# Reshaping a minibinder against nucleoside diphosphate kinase

The binder covers a patch of nucleoside diphosphate kinase from the Terrabacteria group that is built largely of loops, with helices and a strand alongside. It is a 90-residue helical protein that makes contact mostly through its third and fourth helices. All structures and binding outcomes here come from computation, not measurement.

Target sequence: MAVERTFLMVKPSGTERGLTGEVIRRVEQRGLSIKGLKQVKVSKKLAQDHYDEHRARPFFGELIAGLTRSPVVGIVVEGESAVAVVRSMLGTTNPVDSAPGTIRGDFATELAENIAHGSDSVKSAKREIALWFDKTELSK

Starting binder: SMPEILFRKLRRAYRRAMKTASKKGRKEIKRLYKKAEKQFKILINSKDPKKALAGENKLLKLLKKLGKAAEKHGEDEVADHAVKMYIYHQ

The predicted pose of the binder on its target:
């Protein structure tokens, strides 16, 4: 098992409900390391860059609006298999079937309001971390 | 459920693409769609949360591949629905 970094973001659906602290608490209780943590007022440009590969999609504006409607919290999480572990902690996206003990199973009420995002691969994690954080904002 | 609504829209787009796509496009899109459909059924039917999560993670990879394949072959409706579903299940 390799030590990895992943990007975890508390979305507007999570920050608007005051769930940021609970997400952070679960990361720390799971024994993972936080290497970067900041609240971000997401600019239109940052949202566009985050979703850049979907720029031509008819729903691109919807994605931008959703990400910029409230501040988010970006978190760089490090640990063994962190990409998979963080996604396991989030649970599946359908709230009806999400297991108790996962963030979505405990708190999510709708698919579109699924609280948080976790990178789906190491490759995606590297891109997202580099986009959202300067190197000076990350601890070693 | 919303996952079922999203997949139903993808299925309709897939069926239309099978009528309009090139021979090469139909073969590649069909292969990826059928794999995605299998993982979607695991996601919605599994009573084991670990298996459901594994199914969702596999579905995400397949939806991304399907979106790229559909775009390559000019089947924009399949691409749009696959990508939208991919984003909603991250």
């Amino acid at each position: 098992m390799a030590v990895e970094r992943t990007f975890l973001m508390v979305k507007p659906s999570g920050t608007e409900r005051g769930l940021t602290g609970e997400v952070i608490r679960r990361v720390e209780q799971r024994g993972l390391s936080i290497k970067g943590l900041k609240q971000v007022k997401v600019s239109k440009k940052l949202a566009q860059d985050h979703y850049d590969e979907h720029r031509a999609r008819p729903f691109f504006g919807e994605l931008i609006a959703g990400l910029t409607r409230s501040p988010v919290v970006g978190i760089v999480v490090e640990g063994e298999s962190a990409v998979a572990v963080v996604r396991s902690m989030l649970g599946t996206t359908n709230p009806v079937d999400s297991a108790p003990g996962t963030i979505r199973g405990d708190f999510a009420t709708e698919l579109a309001e699924n609280i948080a995002h976790g990178s789906d691969s190491v490759k995606s994690a590297k891109r997202e971390i580099a986009l959202w954080f300067d190197k000076t904002e990350l601890s070693k | 459920s919303m996952p079922e609504i999203l997949f139903r829209k993808l299925r309709r787009a897939y069926r239309r693409a099978m009528k309009t796509a090139s021979k090469k496009g139909r073969k590649e899109i069909k292969r990826l769609y059928k794999k995605a459909e299998k993982q979607f059924k695991i996601l919605i039917n599994s009573k084991d949360p670990k298996k459901a999560l594994a199914g969702e993670n596999k579905l995400l990879k397949l939806l991304k591949k399907l979106g790229k394949a559909a775009e390559k072959h000019g089947e924009d409706e399949v691409a749009d629905h696959a990508v939208k579903m991919y984003i909603y299940h991250q």

Each variant carries mutations in the binder and is compared with the template, the best design up to that point.

## p.Ile44Met, p.Ala79Val and p.Gln90Ser

Ile44 has no steady contact, Ala79 grazes target Arg57, and terminal Gln90 rests on target His117 while its backbone hydrogen-bonds to target Arg104. The modelled interaction gets weaker with these mutations. The variant cannot be placed with confidence, so the cause stays open.

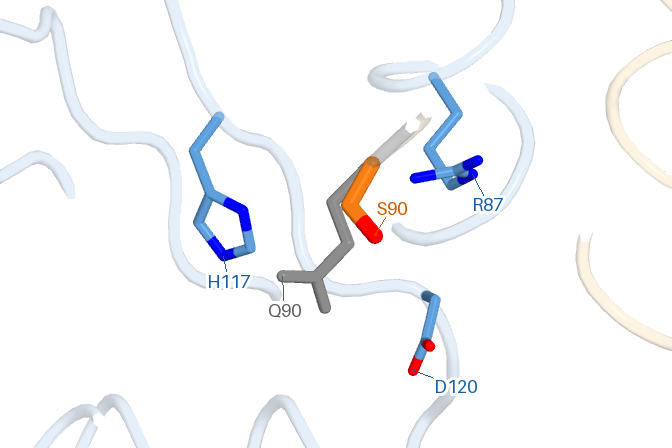
The p.Gln90Ser site near target Arg87, His117 and Asp120, with the old side chain gray, the new one orange and target residues blue. In every panel, a dashed line is a polar contact in that particular model; the text goes by what most predictions agree on, which may be fewer bonds.

## p.Glu71Gln and p.Tyr88Arg

Glu71 forms a salt bridge with target Arg57, and Tyr88 hydrogen-bonds to target Glu62. Replacing both is predicted to diminish binding sharply. No reliable pose emerges, though removing an acid and adding a base may suit this arginine-bearing surface poorly.

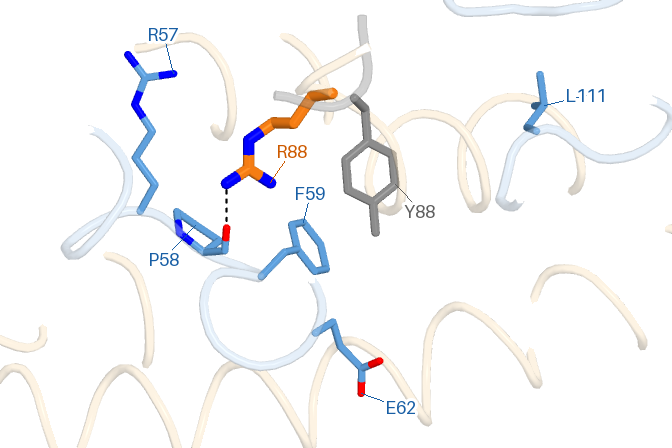
The p.Tyr88Arg site with target Arg57, Phe59, Glu62 and Leu111.

## p.Val83Ile and p.Lys84Ala

Val83 sits against the target's His54, Arg57 and Phe59, while Lys84 lies on Phe59 and pairs with Glu62. By the score, the variant is about level with the template, which stays. Ile83 keeps the same neighbors, and Ala84 still touches Phe59. The bridge to Glu62 may be dispensable, or offset by a new one between binder Lys64 and target Glu53.

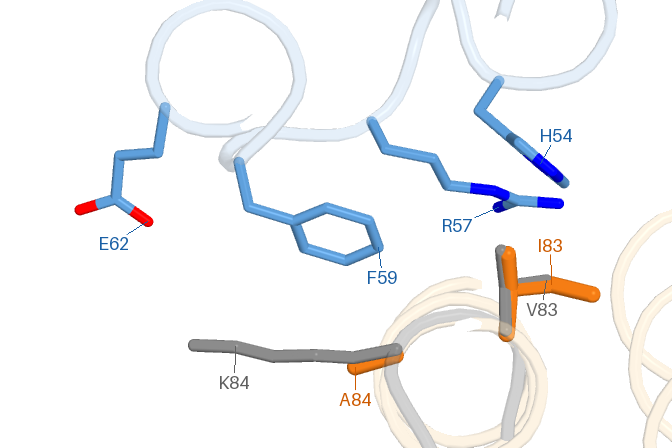
The p.Val83Ile and p.Lys84Ala mutations beside target His54, Arg57, Phe59 and Glu62.

## p.Ala79Pro and p.Asp80Glu

Ala79 just reaches target Arg57, and Asp80 pairs with that arginine while leaning on target Pro58. The change is computed to be highly unfavorable, and the binding mode becomes uncertain. Proline lacks the amide hydrogen a helix needs and may distort the fourth helix, although the two mutations cannot be separated.

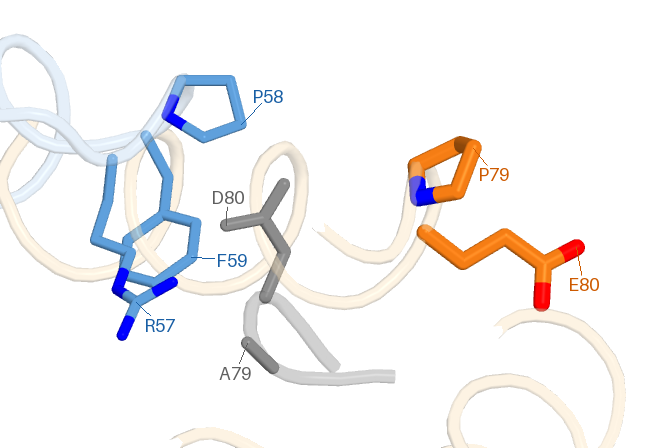
The p.Asp80Glu and p.Ala79Pro mutations, laid onto the template's pose, near target Arg57, Pro58 and Phe59.

## p.Leu60Met, p.Lys84Arg and p.Gln90Asp

On the target, Leu60 brushes Arg87, Lys84 engages Phe59 and Glu62, and Gln90 meets Arg104 and His117. Predicted binding is essentially unchanged, and the template stands. Met60 settles against Arg87, and Arg84 keeps the lysine's partners. Asp90 bridges to target Arg87 but also approaches target Asp120, so attraction and repulsion may cancel.

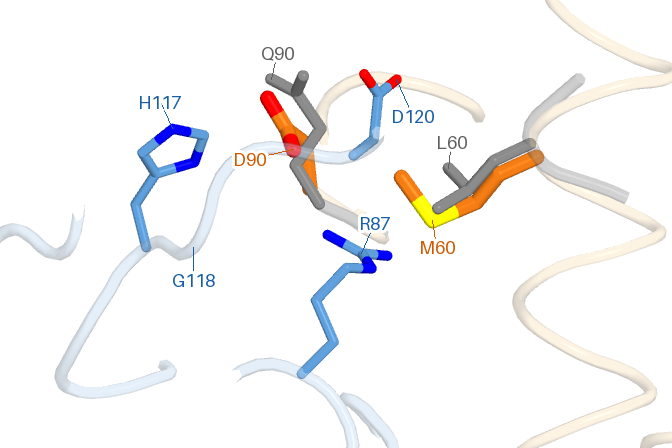
The p.Gln90Asp and p.Leu60Met mutations with target Arg87, His117 and Asp120.

## p.Pro3Asn, p.Asp80Trp and p.Her89Tyr

Pro3 lies against target Asn94 and Leu111, Asp80 meets target Arg57 and Pro58, and His89 skims target Arg87, Thr93 and Leu111. This set is predicted to destabilize the complex severely. Without a trustworthy pose, one can only suspect the bulky, neutral tryptophan, which cannot form the aspartate's salt bridge.

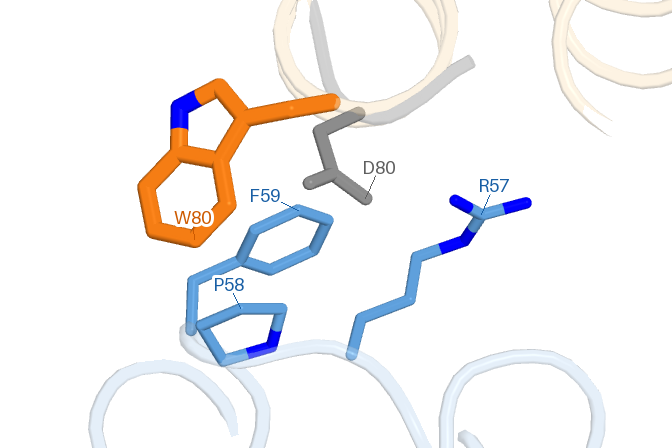
The p.Asp80Trp site next to target Arg57, Pro58 and Phe59.

## p.Leu60Ile and p.Asp76Glu

Leu60 only grazes target Arg87, and Asp76 has no lasting partner. The variant is superior by the score and becomes the template. Ile60 lightly touches target Arg87 and Asp120, while Glu76 remains free. The benefit may be indirect: binder Lys64 now pairs with Asp120, which loses its bond to binder Tyr86. Tyr86 rests on target His54, and the backbone of binder His89 bonds to target Thr93.

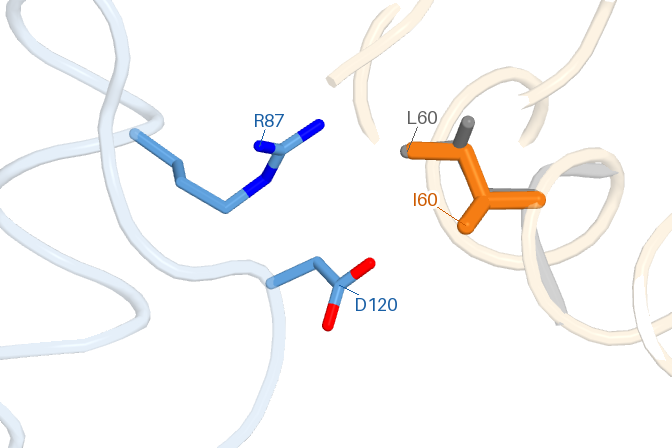
The p.Leu60Ile mutation beside target Arg87 and Asp120.

## p.Asp80Glu and p.Ile87Ala

Asp80 contacts target Arg57 and Pro58, and Ile87 nestles against target His54 and Leu63. Together the mutations are computed to be unfavorable. Glu80 keeps both partners, whereas Ala87 touches His54 and target Phe59 but no longer Leu63. Lost hydrophobic packing is a plausible cause, though the bridge from binder Lys64 to target Asp120 also disappears.

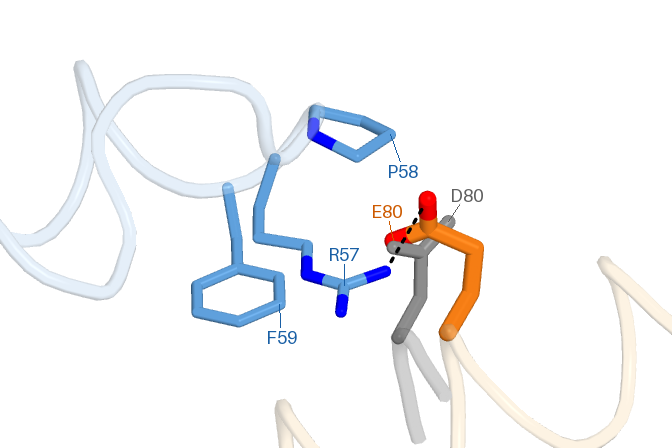
The p.Asp80Glu mutation facing target Arg57, Pro58 and Phe59.

## p.Tyr86His and p.Gln90Tyr

Tyr86 rests on target His54 and hydrogen-bonds to target Glu53. Gln90 bonds to target Asp120 and, through its backbone, to target Arg87. Here the modelled interaction weakens. Tyr90 keeps the backbone bond, lies on target His117 and Asp120, and bonds to target Glu128, but His86 makes no steady contact. Binder Asn57 and Lys64 also lose their links to Arg87 and Asp120, and these losses probably outweigh the gains.

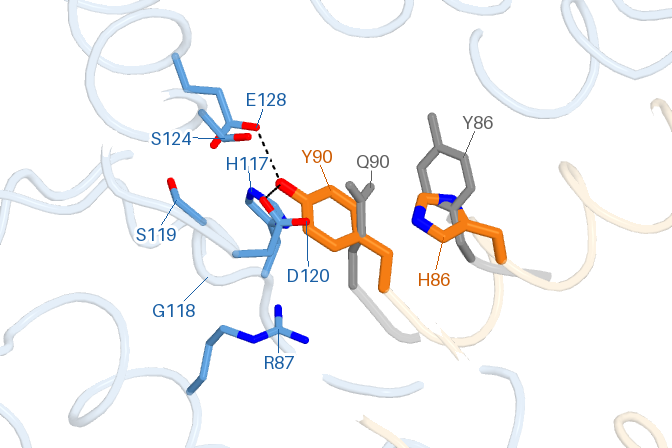
The p.Gln90Tyr and p.Tyr86His mutations with target Arg87, His117, Asp120 and Glu128.

## p.Pro3Ser and p.Asp80Glu

Pro3 covers target Asn94 and Leu111, while Asp80 sits by target Arg57 and Pro58. The pair is inferior by the score. Ser3 scarcely reaches Asn94, and Glu80 lies on Pro58 and target Phe59, this time without the salt bridge. Binder Lys84 also lets go of target Glu62. The longer acid may fit less dependably, but it is never tested alone.

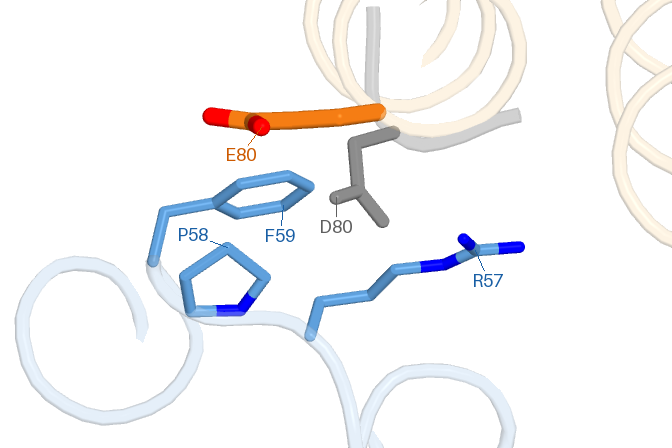
The p.Asp80Glu site with target Arg57, Pro58 and Phe59.

## p.Ala52Asp, p.Leu53Lys and p.Glu56Lys

These positions all face target Thr92. Ala52 brushes it, Leu53 packs between it and target Ser88, and Glu56 lies across it while hydrogen-bonding to target Thr93, backbone included. The modelled interaction gets far weaker, and no convincing pose is found. The lysines presumably disrupt both packing and hydrogen bonding, and bring positive charge near target Arg87.

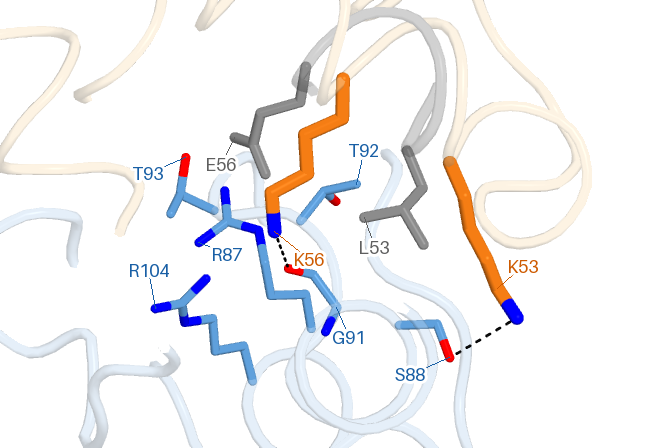
The p.Leu53Lys and p.Glu56Lys sites near target Arg87, Ser88, Thr92 and Thr93.

## p.Pro3Thr, p.Ile60Tyr and p.Tyr88Asn

On the target, Pro3 contacts Asn94 and Leu111, Ile60 skims Arg87 and Asp120, and Tyr88 now lies against Thr93 and Leu111. The combination is predicted to diminish binding. Thr3 and Tyr60 only graze target Asn94 and Thr93, respectively, and Asn88 trades ring packing for a backbone bond to target Asn114. Binder Asn57 and Gln90 both release Arg87, which may add to the cost.

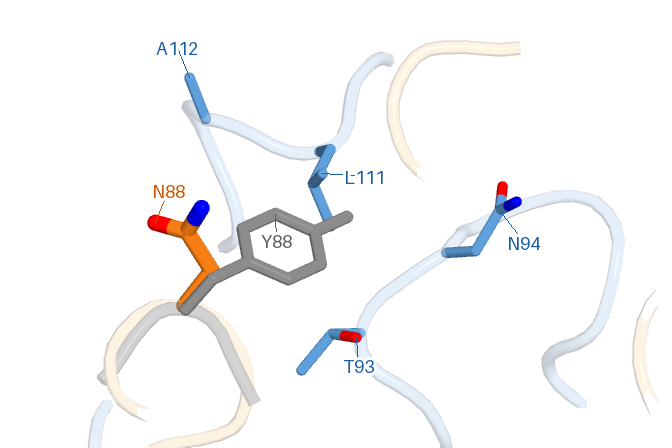
The p.Tyr88Asn mutation with target Thr93, Asn94, Leu111 and Ala112.

## p.Ile60Lys and p.Gln90Met

Ile60 lightly touches target Arg87 and Asp120, and Gln90 hydrogen-bonds to both. The substitutions are predicted to destabilize the complex greatly. Lys60 gains a salt bridge to Asp120 but sits close to the like charge of Arg87, while Met90 gives up the glutamine's bonds. Repulsion and lost hydrogen bonding probably both contribute.

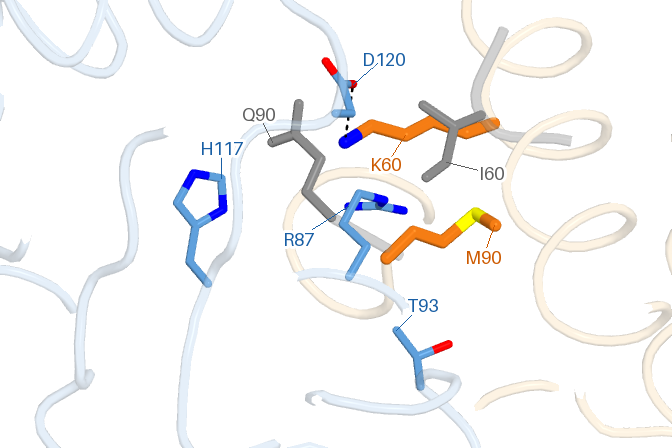
The p.Gln90Met and p.Ile60Lys mutations around target Arg87, Thr93, His117 and Asp120.

## p.Pro3Gly and p.Val78Leu

Pro3 rests on target Asn94 and Leu111, and Val78 has no steady target contact. These mutations are predicted to boost binding, and both pass into the template. Neither new residue holds on to the target, so the contacts do not explain the gain. Leucine does favor helices more than valine, which might steady the fourth helix.

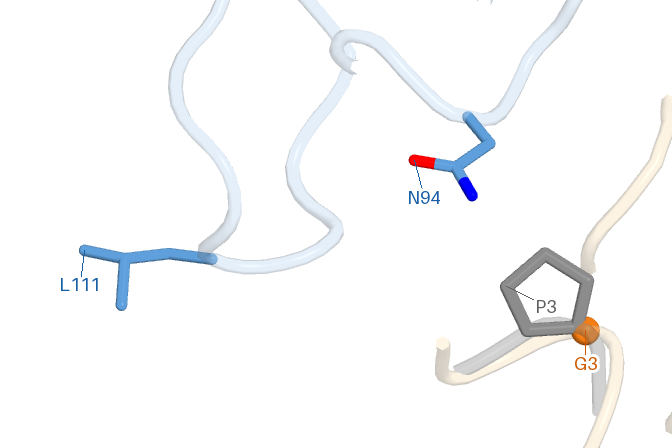
The p.Pro3Gly mutation near target Asn94 and Leu111.

## p.Leu53Met and p.Glu56Asn

Leu53 sits on target Ser88 and Thr92, and Glu56 covers Thr92 and bonds to target Thr93. The variant is markedly inferior by the score. Met53 lies on target Gly91 and Thr92. Asn56 still touches Thr92 but loses the bonds to Thr93, as does the backbone of binder His89. The shorter, neutral side chain seems unable to secure this loop.

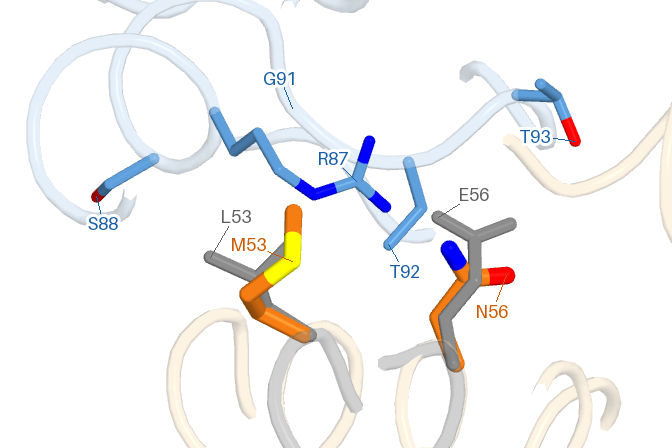
The p.Leu53Met and p.Glu56Asn mutations against target Ser88, Gly91, Thr92 and Thr93.

## p.Leu53Phe, p.Ile87Gln and p.Tyr88Leu

On the target, Leu53 meets Ser88 and Thr92, Ile87 meets His54 and Leu63, and Tyr88 meets Thr93. Changing all three is computed to be very unfavorable. The pose is too uncertain to interpret, but a rigid ring at 53 or a polar amide near Leu63 could each be a poor fit.

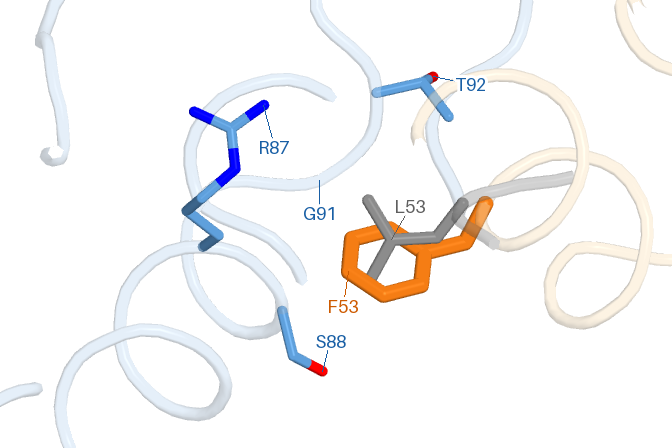
The p.Leu53Phe site with target Arg87, Ser88, Gly91 and Thr92.

## p.Ser1Glu, p.Glu56Gly and p.Tyr86Trp

Ser1 brushes target Asn94, Glu56 grips target Thr92 and Thr93, and Tyr86 bonds to target Glu53 and His54 while resting on the latter. The modelled interaction becomes much weaker. Glu1 grazes target Pro95, and Trp86 stays on His54 and bonds to target Asp120. Gly56 has no steady contact, and binder Tyr88 and His89 also leave Thr93, again suggesting that the glutamate anchors this region.

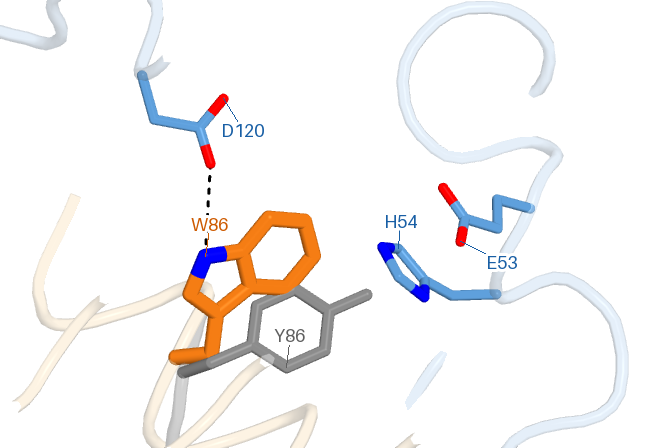
The p.Tyr86Trp mutation beside target Glu53, His54 and Asp120.

## p.Gly3Val, p.Leu53Met and p.His89Leu

Gly3 has no lasting contact, Leu53 lies on target Ser88 and Thr92, and the His89 backbone bonds to target Thr93. The mutations are predicted to stabilize the complex and are carried forward. Val3 rests on target Asn94, and Met53 extends its packing to target Arg87 and Gly91. Leu89 lies against Thr93 and adds a backbone bond to Arg87, which also pairs with binder Glu56. No single mutation can take the credit, but methionine's presence here suggests that its earlier partner, p.Glu56Asn, was the costly change.

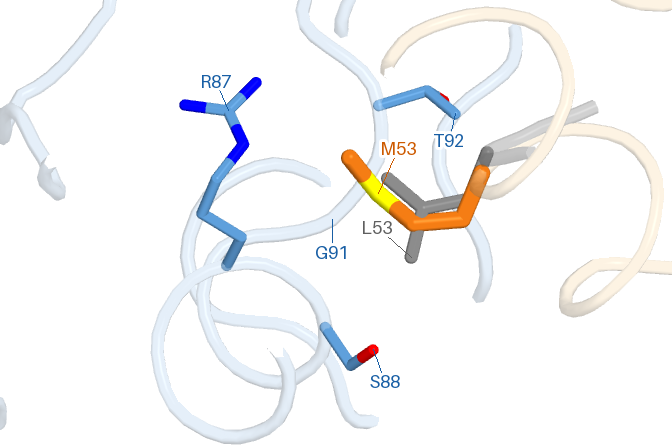
The p.Leu53Met mutation with target Arg87, Ser88, Gly91 and Thr92.

## The final design

This last variant is the best overall, far superior to the start by the score and with a confidently predicted interface. It carries p.Pro3Val, p.Leu53Met, p.Leu60Ile, p.Asp76Glu, p.Val78Leu and p.His89Leu.

Final binder: SMVEILFRKLRRAYRRAMKTASKKGRKEIKRLYKKAEKQFKILINSKDPKKAMAGENKLIKLLKKLGKAAEKHGEEELADHAVKMYIYLQ

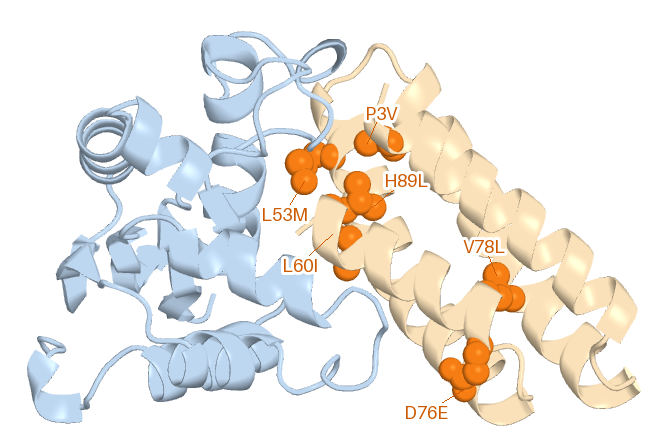
The final complex, with the target pale blue, the binder pale orange and side chains that differ from the start as orange spheres.

## What the target wants

The predictions favor close engagement of the target stretch from Arg87 to Asn94. The clearest signal is binder Glu56, which bonds to target Thr93 and pairs with Arg87: every variant replacing it is computed to be much weaker, though always alongside other mutations. Around it, the models prefer methionine or leucine at binder position 53, leucine at 89 and tyrosine at 88. Position 3 appears to need no contact of its own.

On the other flank, target Arg57 draws acids, namely binder Glu71, Asp80 and, in the final model, Glu76. The target's His54, Phe59 and Leu63 suit the nonpolar and aromatic side chains of binder Val83, Tyr86 and Ile87, while position 84 seems more permissive.

Target Arg87 and Asp120 present opposite charges close together. The predictions favor neutral residues between them, binder Ile60 for packing and Gln90 for hydrogen bonds, with Asn57 bonding to the arginine and Lys64 pairing with the aspartate. They argue against lysine near target Arg87, proline within the fourth helix, replacing binder Asp80, and a small or polar residue in place of binder Ile87.